# A nanobody against a DUF370 domain-containing protein

## The starting design

The starting design was a 112-residue nanobody (VHH) directed at a DUF370 domain-containing protein from a Syntrophomonadaceae bacterium. Everything said here about structure and binding came from computational prediction, not from measurement at the bench.

Target sequence: MFLHLGSDNMITTDQIIAIINIDEIVNKSIQDIIDIGIVEKKVNQIVPKDKAKSLIITTDRIFLSPISSATLLKRAKQSHEGGNYDTSGKWI

Starting binder sequence: EVQLVESGGGLVQAGGSLRLSCVASGITNGLNAMAWYRQPPGNERDWVATIILGLIAYADSVKGRFTVSRDNAKNTLYLQMNSLEPEDTATYYCWDIIRQIWGQGTLVTVSS

Residues are numbered sequentially along each chain, without an antibody numbering scheme.

The binder sat on a largely hydrophobic surface, with CDR2 making most of the contact. Its T50 and A57 lay against I33 in a helix of the target, and A57 also reached the target's D32. Binder I52 bridged that I33 and the target's strand residue I57. Binder L53 covered the target's I57, R61 and I62, while binder L55 rested on I33, G37 and the loop residue K42.

Around this patch, framework residue W47 met the target's S29, and N32 in CDR1 met the target's I17. In CDR3, I97 lay on the target's W91, and I98 on its I17 and A18.

Each trial edited the best design up to that point, called the reference, and was compared with it. Edits always refer to binder residues.

## The CDR2 patch and its neighbours

Trial 1 made the edit L53->H, and the variant's interface with the target was predicted to bind worse. Leucine had covered the target's I57, R61 and I62, whereas the histidine variant could not be placed reliably on the target. A flat, polar ring was probably a poor substitute for an aliphatic side chain beside these isoleucines. The starting design remained the reference.

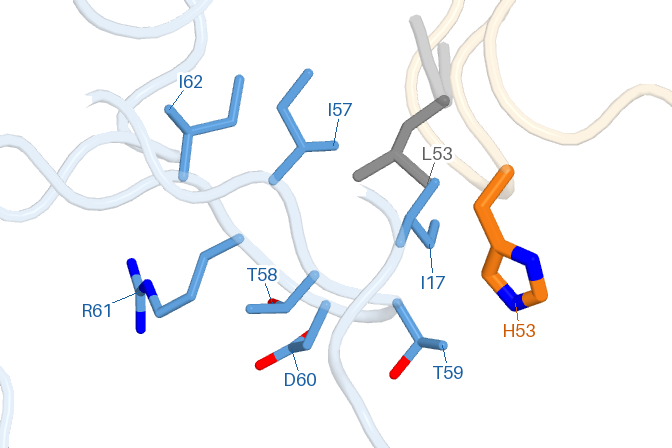
L53->H near target I57, R61 and I62, with the old side chain in gray, the new one in orange and target residues in blue. Throughout, dashed lines are the polar contacts of just the one model drawn; a bond that most other predictions lack is treated as absent in the text.

In trial 2, N32->M left the binder on par with the reference in predicted binding. The CDR1 asparagine had touched the target's I17. Methionine might seem a more natural partner for an isoleucine, but the variant's placement was uncertain, so no improved contact could be established. The edit was not kept.

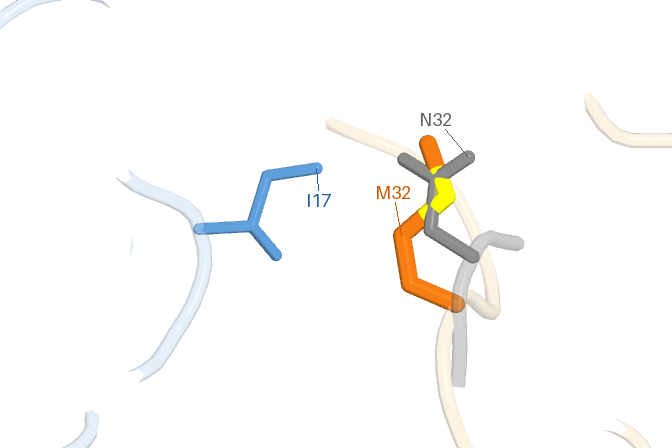
N32->M beside target I17.

Trial 3 combined T50->G, I52->L and L55->Q, and with these in place predicted binding fell. All the original side chains had touched the target's I33, and the variant had no dependable binding position. Glycine removed a side chain, leucine moved a branch point, and glutamine brought a polar amide to a mostly nonpolar site. Any of these could have disturbed the cover over the helix, and all were discarded.

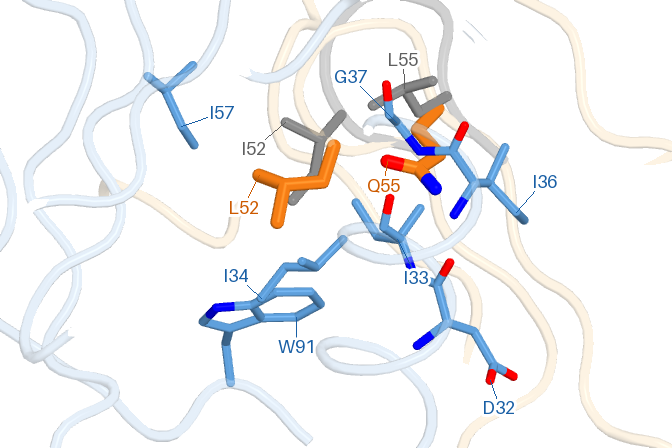
L55->Q and I52->L, with the variant laid onto the earlier design's pose near target I33, I36, G37 and I57.

Trial 4 evaluated I52->L, Y58->H and I98->L, which gave a binder expected to be looser than the reference. Binder I52 had joined the target's I33 and I57, Y58 had only grazed its D32, and I98 had lain on its I17 and A18. The new contacts could not be read with confidence. I52->L was shared with trial 3, which made it a suspect, but it was never tested alone. None of the edits was retained.

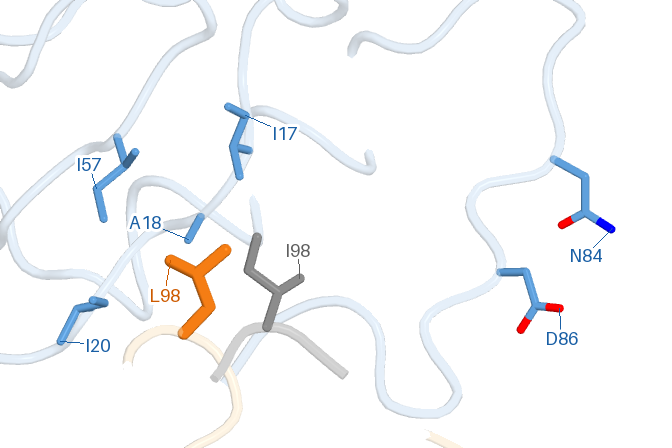
I98->L near target I17, A18 and I20.

For the I52->F variant of trial 5, the modelled interface bound worse. Isoleucine had fitted between the target's I33 and I57, and with phenylalanine the complex became uncertain. Since the replacement was also hydrophobic, the likely problem was shape, with a broad, rigid ring taking the place of a compact, branched side chain. The reference kept I52.

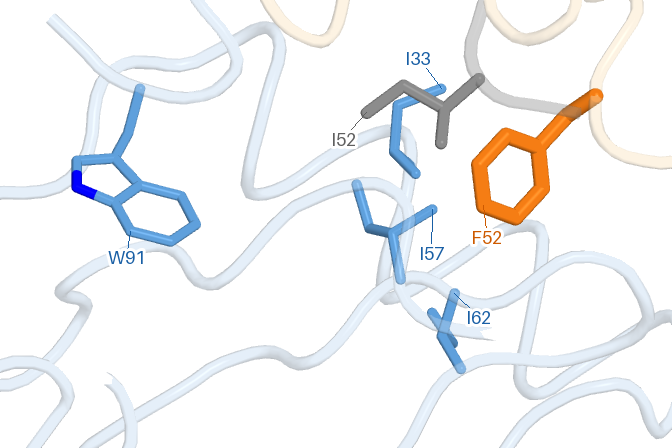
I52->F among target I33, I57, I62 and W91.

In trial 6, L55->M, A57->T and I98->L together made the binder inferior to the reference in computed binding. No trustworthy arrangement replaced the old one, in which binder L55 and A57 lay along the target helix and I98 on the strand residues I17 and A18. Threonine may have crowded the helix, or methionine and leucine may have fitted their sites less closely. The effects could not be separated, and the set was dropped.

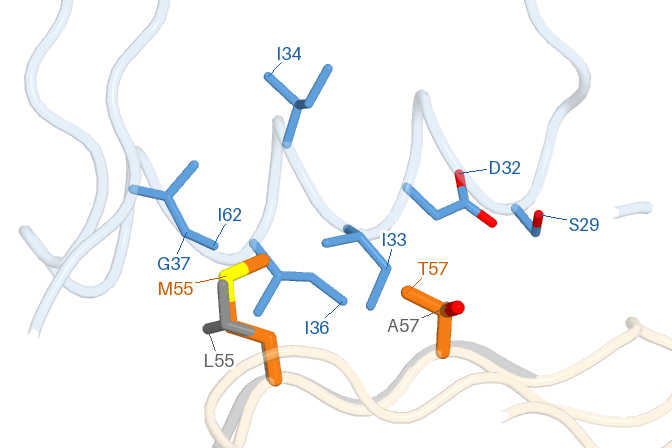
L55->M and A57->T, with the variant laid onto the earlier design's pose near target D32, I33, I36 and G37.

## The CDR2 turn and the CDR1 contact

With G54->F in place in trial 7, predicted binding stayed about level. Glycine had only brushed the target's K42, while phenylalanine lay against K42, T59, D60, R61 and I62.

The binder also moved. Its L53 gained the target's I17 and T59 but left I57, its I52 lost the target's I33, and its L55 lost K42. The ring's new contacts apparently made up for those given away elsewhere and no more, so the edit was not adopted.

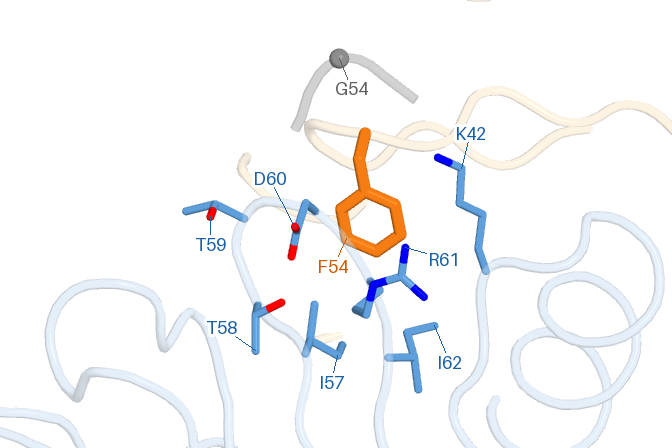
G54->F near target K42, T59, D60, R61 and I62, with the old binder laid onto the new pose.

Trial 8 tested I52->N, and the result was predicted to be a looser binder than the reference. The bridge between the target's I33 and I57 gave way to a complex that could not be modelled with confidence. Asparagine is not far from isoleucine in size, but its amide needs hydrogen-bond partners that isoleucine side chains cannot supply. Taken with trial 5, this suggested that the position needed both nonpolar character and a suitable shape. I52 stayed.

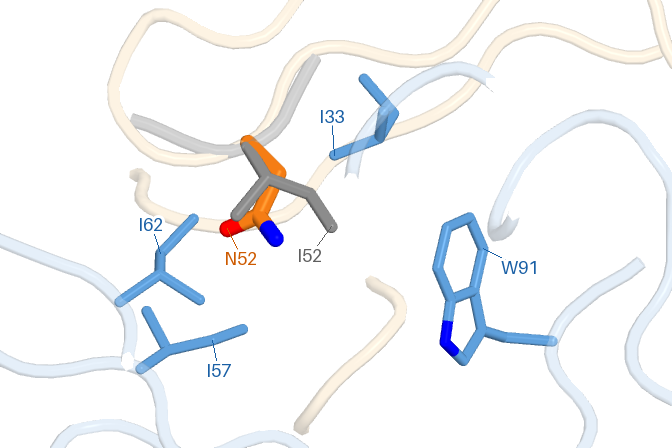
I52->N, with the variant laid onto the earlier design's pose among target I33, I57, I62 and W91.

For the N32->Y variant of trial 9, the interface was predicted to bind better. This CDR1 position touched the target's I17 both before and after, so the gain did not come from an evident new partner. A tyrosine ring may have covered the isoleucine more fully than the small amide had. Methionine had brought no gain here, which suggested that hydrophobicity alone was not enough. The variant became the reference.

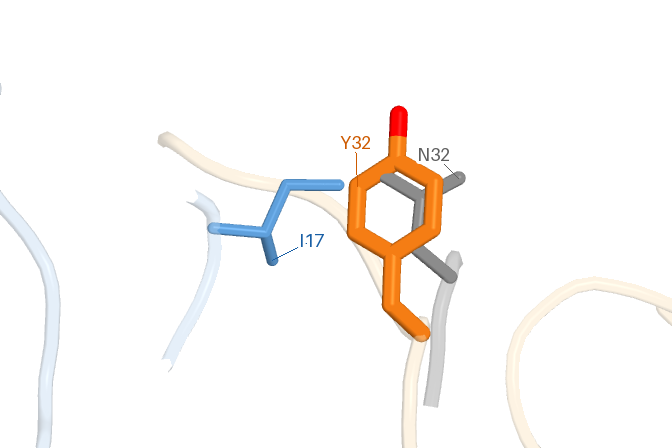
N32->Y beside target I17.

## CDR2 against the target helix

In trial 10, L55->T made the binder far inferior to the reference in predicted binding. Leucine had lain across the target's I33, G37 and K42. Threonine kept no consistent contact with the target, and the binder adopted a different pose. The shorter, more polar side chain probably could not fill the space between helix and loop, removing an anchor for the original orientation. The edit was rejected.

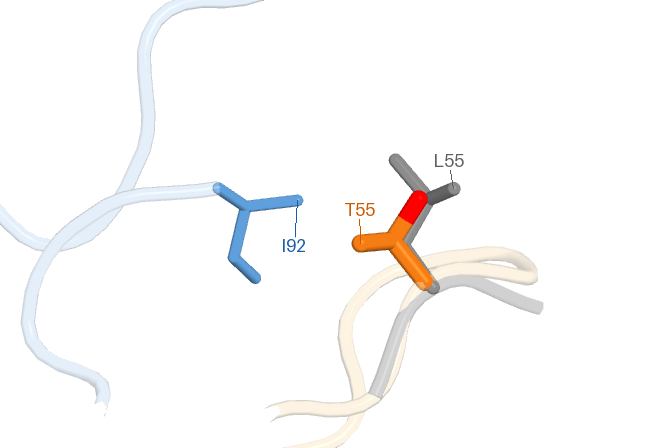
L55->T with target I92 drawn and the old binder laid onto the new pose.

With L55->I in place in trial 11, predicted binding rose. Isoleucine preserved the contacts with the target's I33, G37 and K42 and added I36 on the same helix. Like threonine, it branches at the beta carbon, but it is longer and wholly nonpolar. The gain therefore seemed to come from keeping leucine's hydrophobic bulk in a shape better matched to the helix. The new reference carried Y32 and I55.

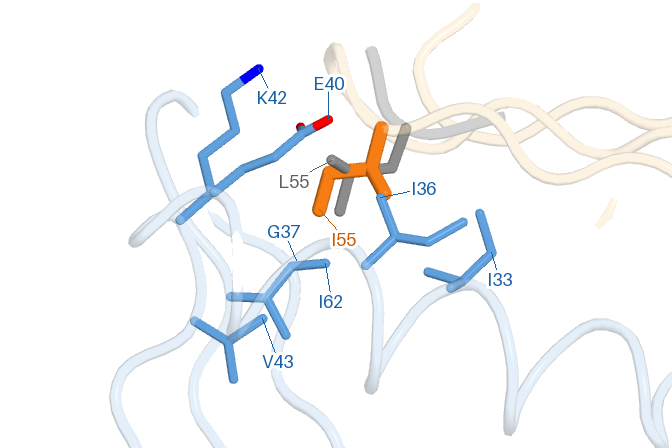
L55->I against target I33, I36, G37 and K42.

Trial 12 evaluated T28->Q, G54->N and I55->M, giving a binder predicted to be far looser than the reference. Binder position 28 had no lasting target contact in either form. In the reference, G54 made a backbone hydrogen bond to the target's K42, but N54 made no stable contact. M55 kept the target's I33, G37 and K42 and reached I62, but lost I36.

The binder shifted as well, so that its I97 left the target's W91 and its I98 met the target's I92. Losing the hydrogen bond and the I36 contact was a plausible cause, although no single edit could be blamed. The reference was unchanged.

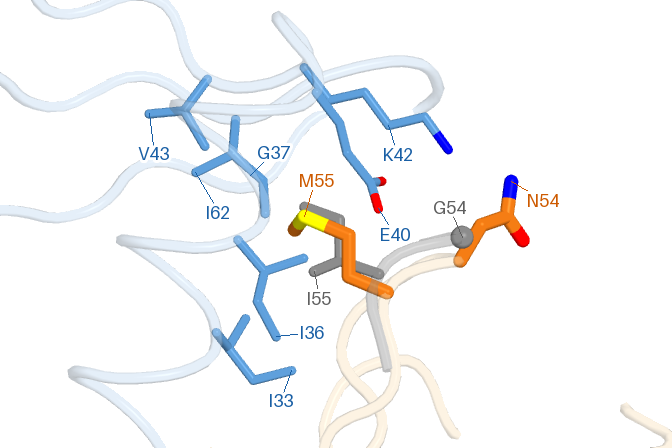
I55->M and G54->N near target I33, I36, G37, K42 and I62.

## The strand face, CDR3 and the lysine loop

For the L53->Y variant of trial 13, the interface was predicted to bind far worse. In the reference, the leucine lay on the target's I57 and R61, and with tyrosine no reliable complex emerged. Histidine had also lost ground here, so the site appeared to suit an aliphatic side chain better than a ring bearing polar atoms. L53 was retained.

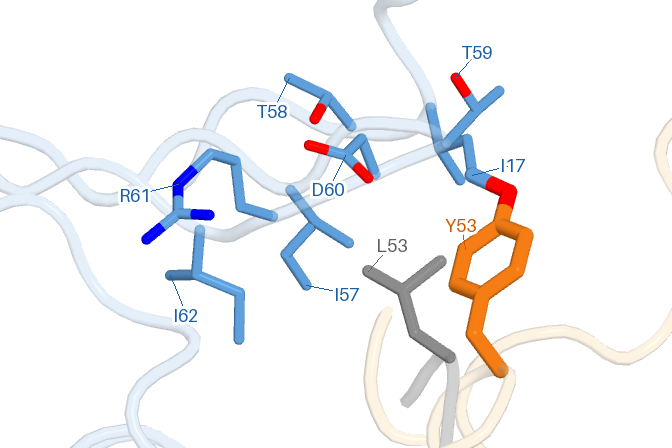
L53->Y near target I57, R61 and I62.

In trial 14, Y32->F, I52->R and I97->G made the binder far inferior to the reference in modelled binding. Binder Y32 had covered the target's I17, I52 had touched its I33, I57 and W91, and I97 had also rested on W91. The variant's position on the target was unresolved.

Putting a charged arginine among hydrophobic residues was a likely cost, consistent with the other results at position 52. However, the simultaneous loss of the I97 side chain and the tyrosine hydroxyl prevented a firm assignment. All three edits were discarded.

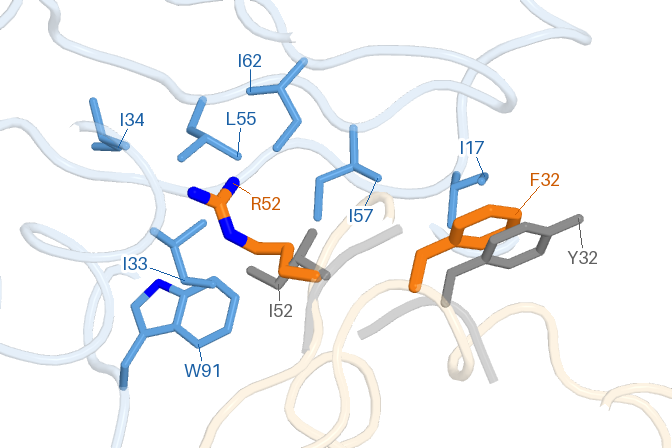
I52->R and Y32->F, with the variant laid onto the earlier design's pose near target I17, I33, I57 and W91.

With I97->L in place in trial 15, computed binding stayed about level. Isoleucine had rested on the target's W91, whereas leucine only skimmed the target's I30. That this exchange had no clear cost suggested that the particular contact between CDR3 position 97 and the tryptophan was not essential. The reference kept I97.

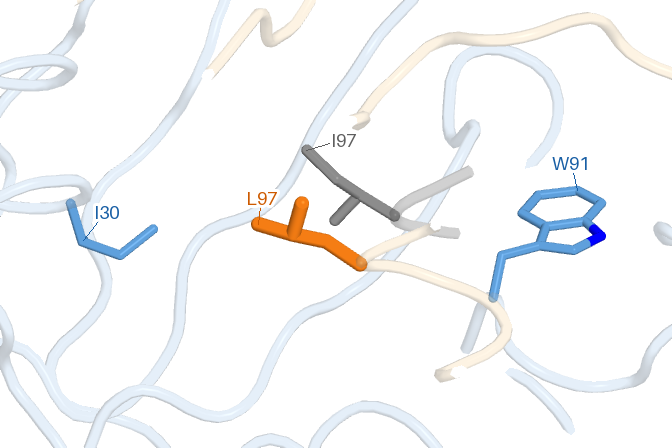
I97->L near target I30 and W91.

Trial 16 evaluated N29->D, G54->M and W95->Y, and the binder was expected to be about as tight as the reference. Binder position 29 stayed clear of the target. M54 preserved the backbone hydrogen bond to the target's K42 and added side-chain contact with it, while binder L53 gained the target's D60. In CDR3, W95 had touched the target's I92, but Y95 did not hold that contact. These changes may have offset one another, or each may have mattered little. They were not carried forward.

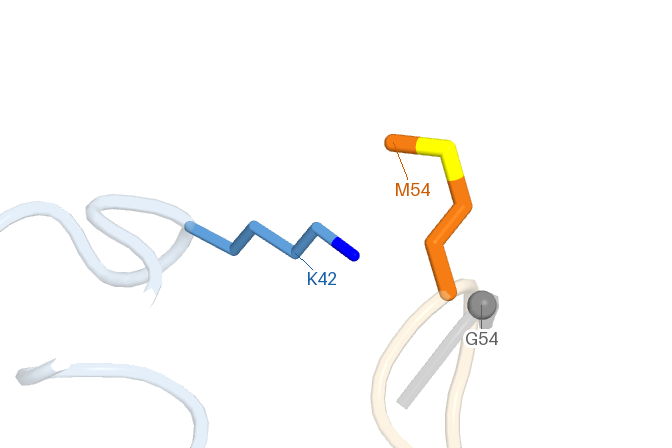
G54->M beside target K42.

For the variant of trial 17, with G54->D, W95->Q and I98->T, the interface was predicted to bind better. D54 kept the backbone hydrogen bond to the target's K42, lay against the lysine and formed a salt bridge with it. Q95 gave up the contact with the target's I92, and T98 touched the target's I17 where I98 had touched A18. Binder L53 again gained the target's D60.

The salt bridge was an attractive explanation, because the neutral residues tried at position 54 could not offer one and none had come with a gain. Still, the aspartate was not tested alone, and the smaller, more polar CDR3 residues may have contributed. All three edits entered the reference.

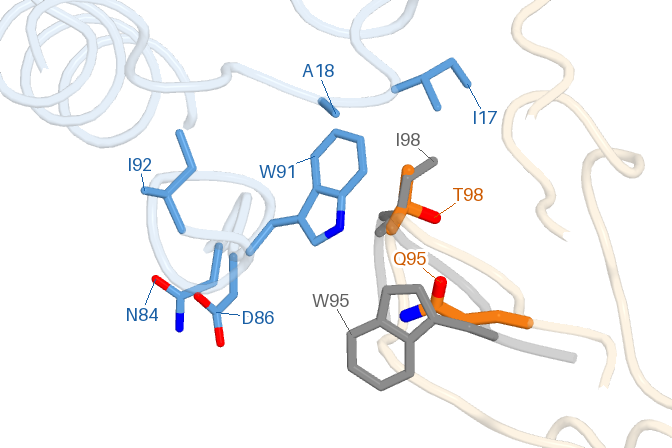
I98->T and W95->Q near target I17, A18, W91 and I92.

## The final interface

The best design overall was the variant from trial 17, which differed from the start by N32->Y, G54->D, L55->I, W95->Q and I98->T. Its predicted binding was far better than that of the starting design, and its interface was modelled with confidence.

Final binder sequence: EVQLVESGGGLVQAGGSLRLSCVASGITNGLYAMAWYRQPPGNERDWVATIILDIIAYADSVKGRFTVSRDNAKNTLYLQMNSLEPEDTATYYCQDITRQIWGQGTLVTVSS

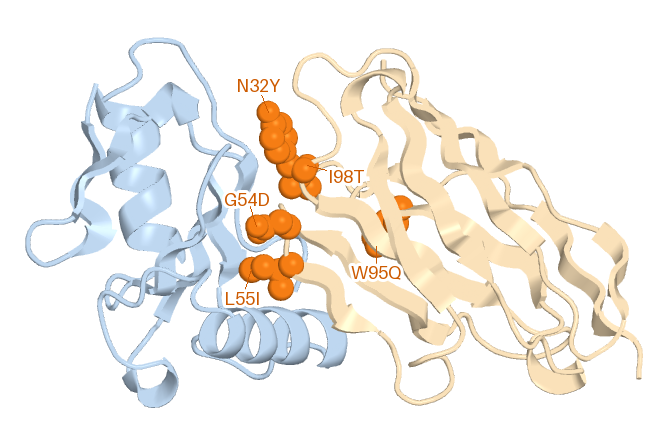
The whole final complex, with the target in pale blue, the binder in pale orange and the side chains that differ from the start as orange spheres.

## What the target wanted from a binder

The predictions favored an aliphatic CDR2 core fitted to the target's isoleucines. Binder I52 bridged the target's I33, I57 and I62, and every variant that replaced it fared worse. Binder L53 lay on the target's D60, R61 and I62. At binder position 55, isoleucine was the best residue tried, covering the target's I33, I36, G37 and K42. The small T50 and A57 and the framework's W47 completed the cover of the helix, although none was varied alone.

Around that core, the predictions favored tyrosine at binder position 32, over the target's I17 and T59. With less certainty, they favored aspartate at position 54, paired with the target's K42 and keeping the backbone hydrogen bond. CDR3 appeared more tolerant. It accepted leucine at position 97 and polar residues at 95 and 98, and in the final design its I97 and Q100 met the target's W91 while T98 met I17.

The changes to avoid, according to the predictions, were a bulky ring or a polar group at binder position 52, histidine or tyrosine at 53, and a short polar side chain at 55. Extra contact at the edge brought no predicted gain when it displaced the CDR2 core.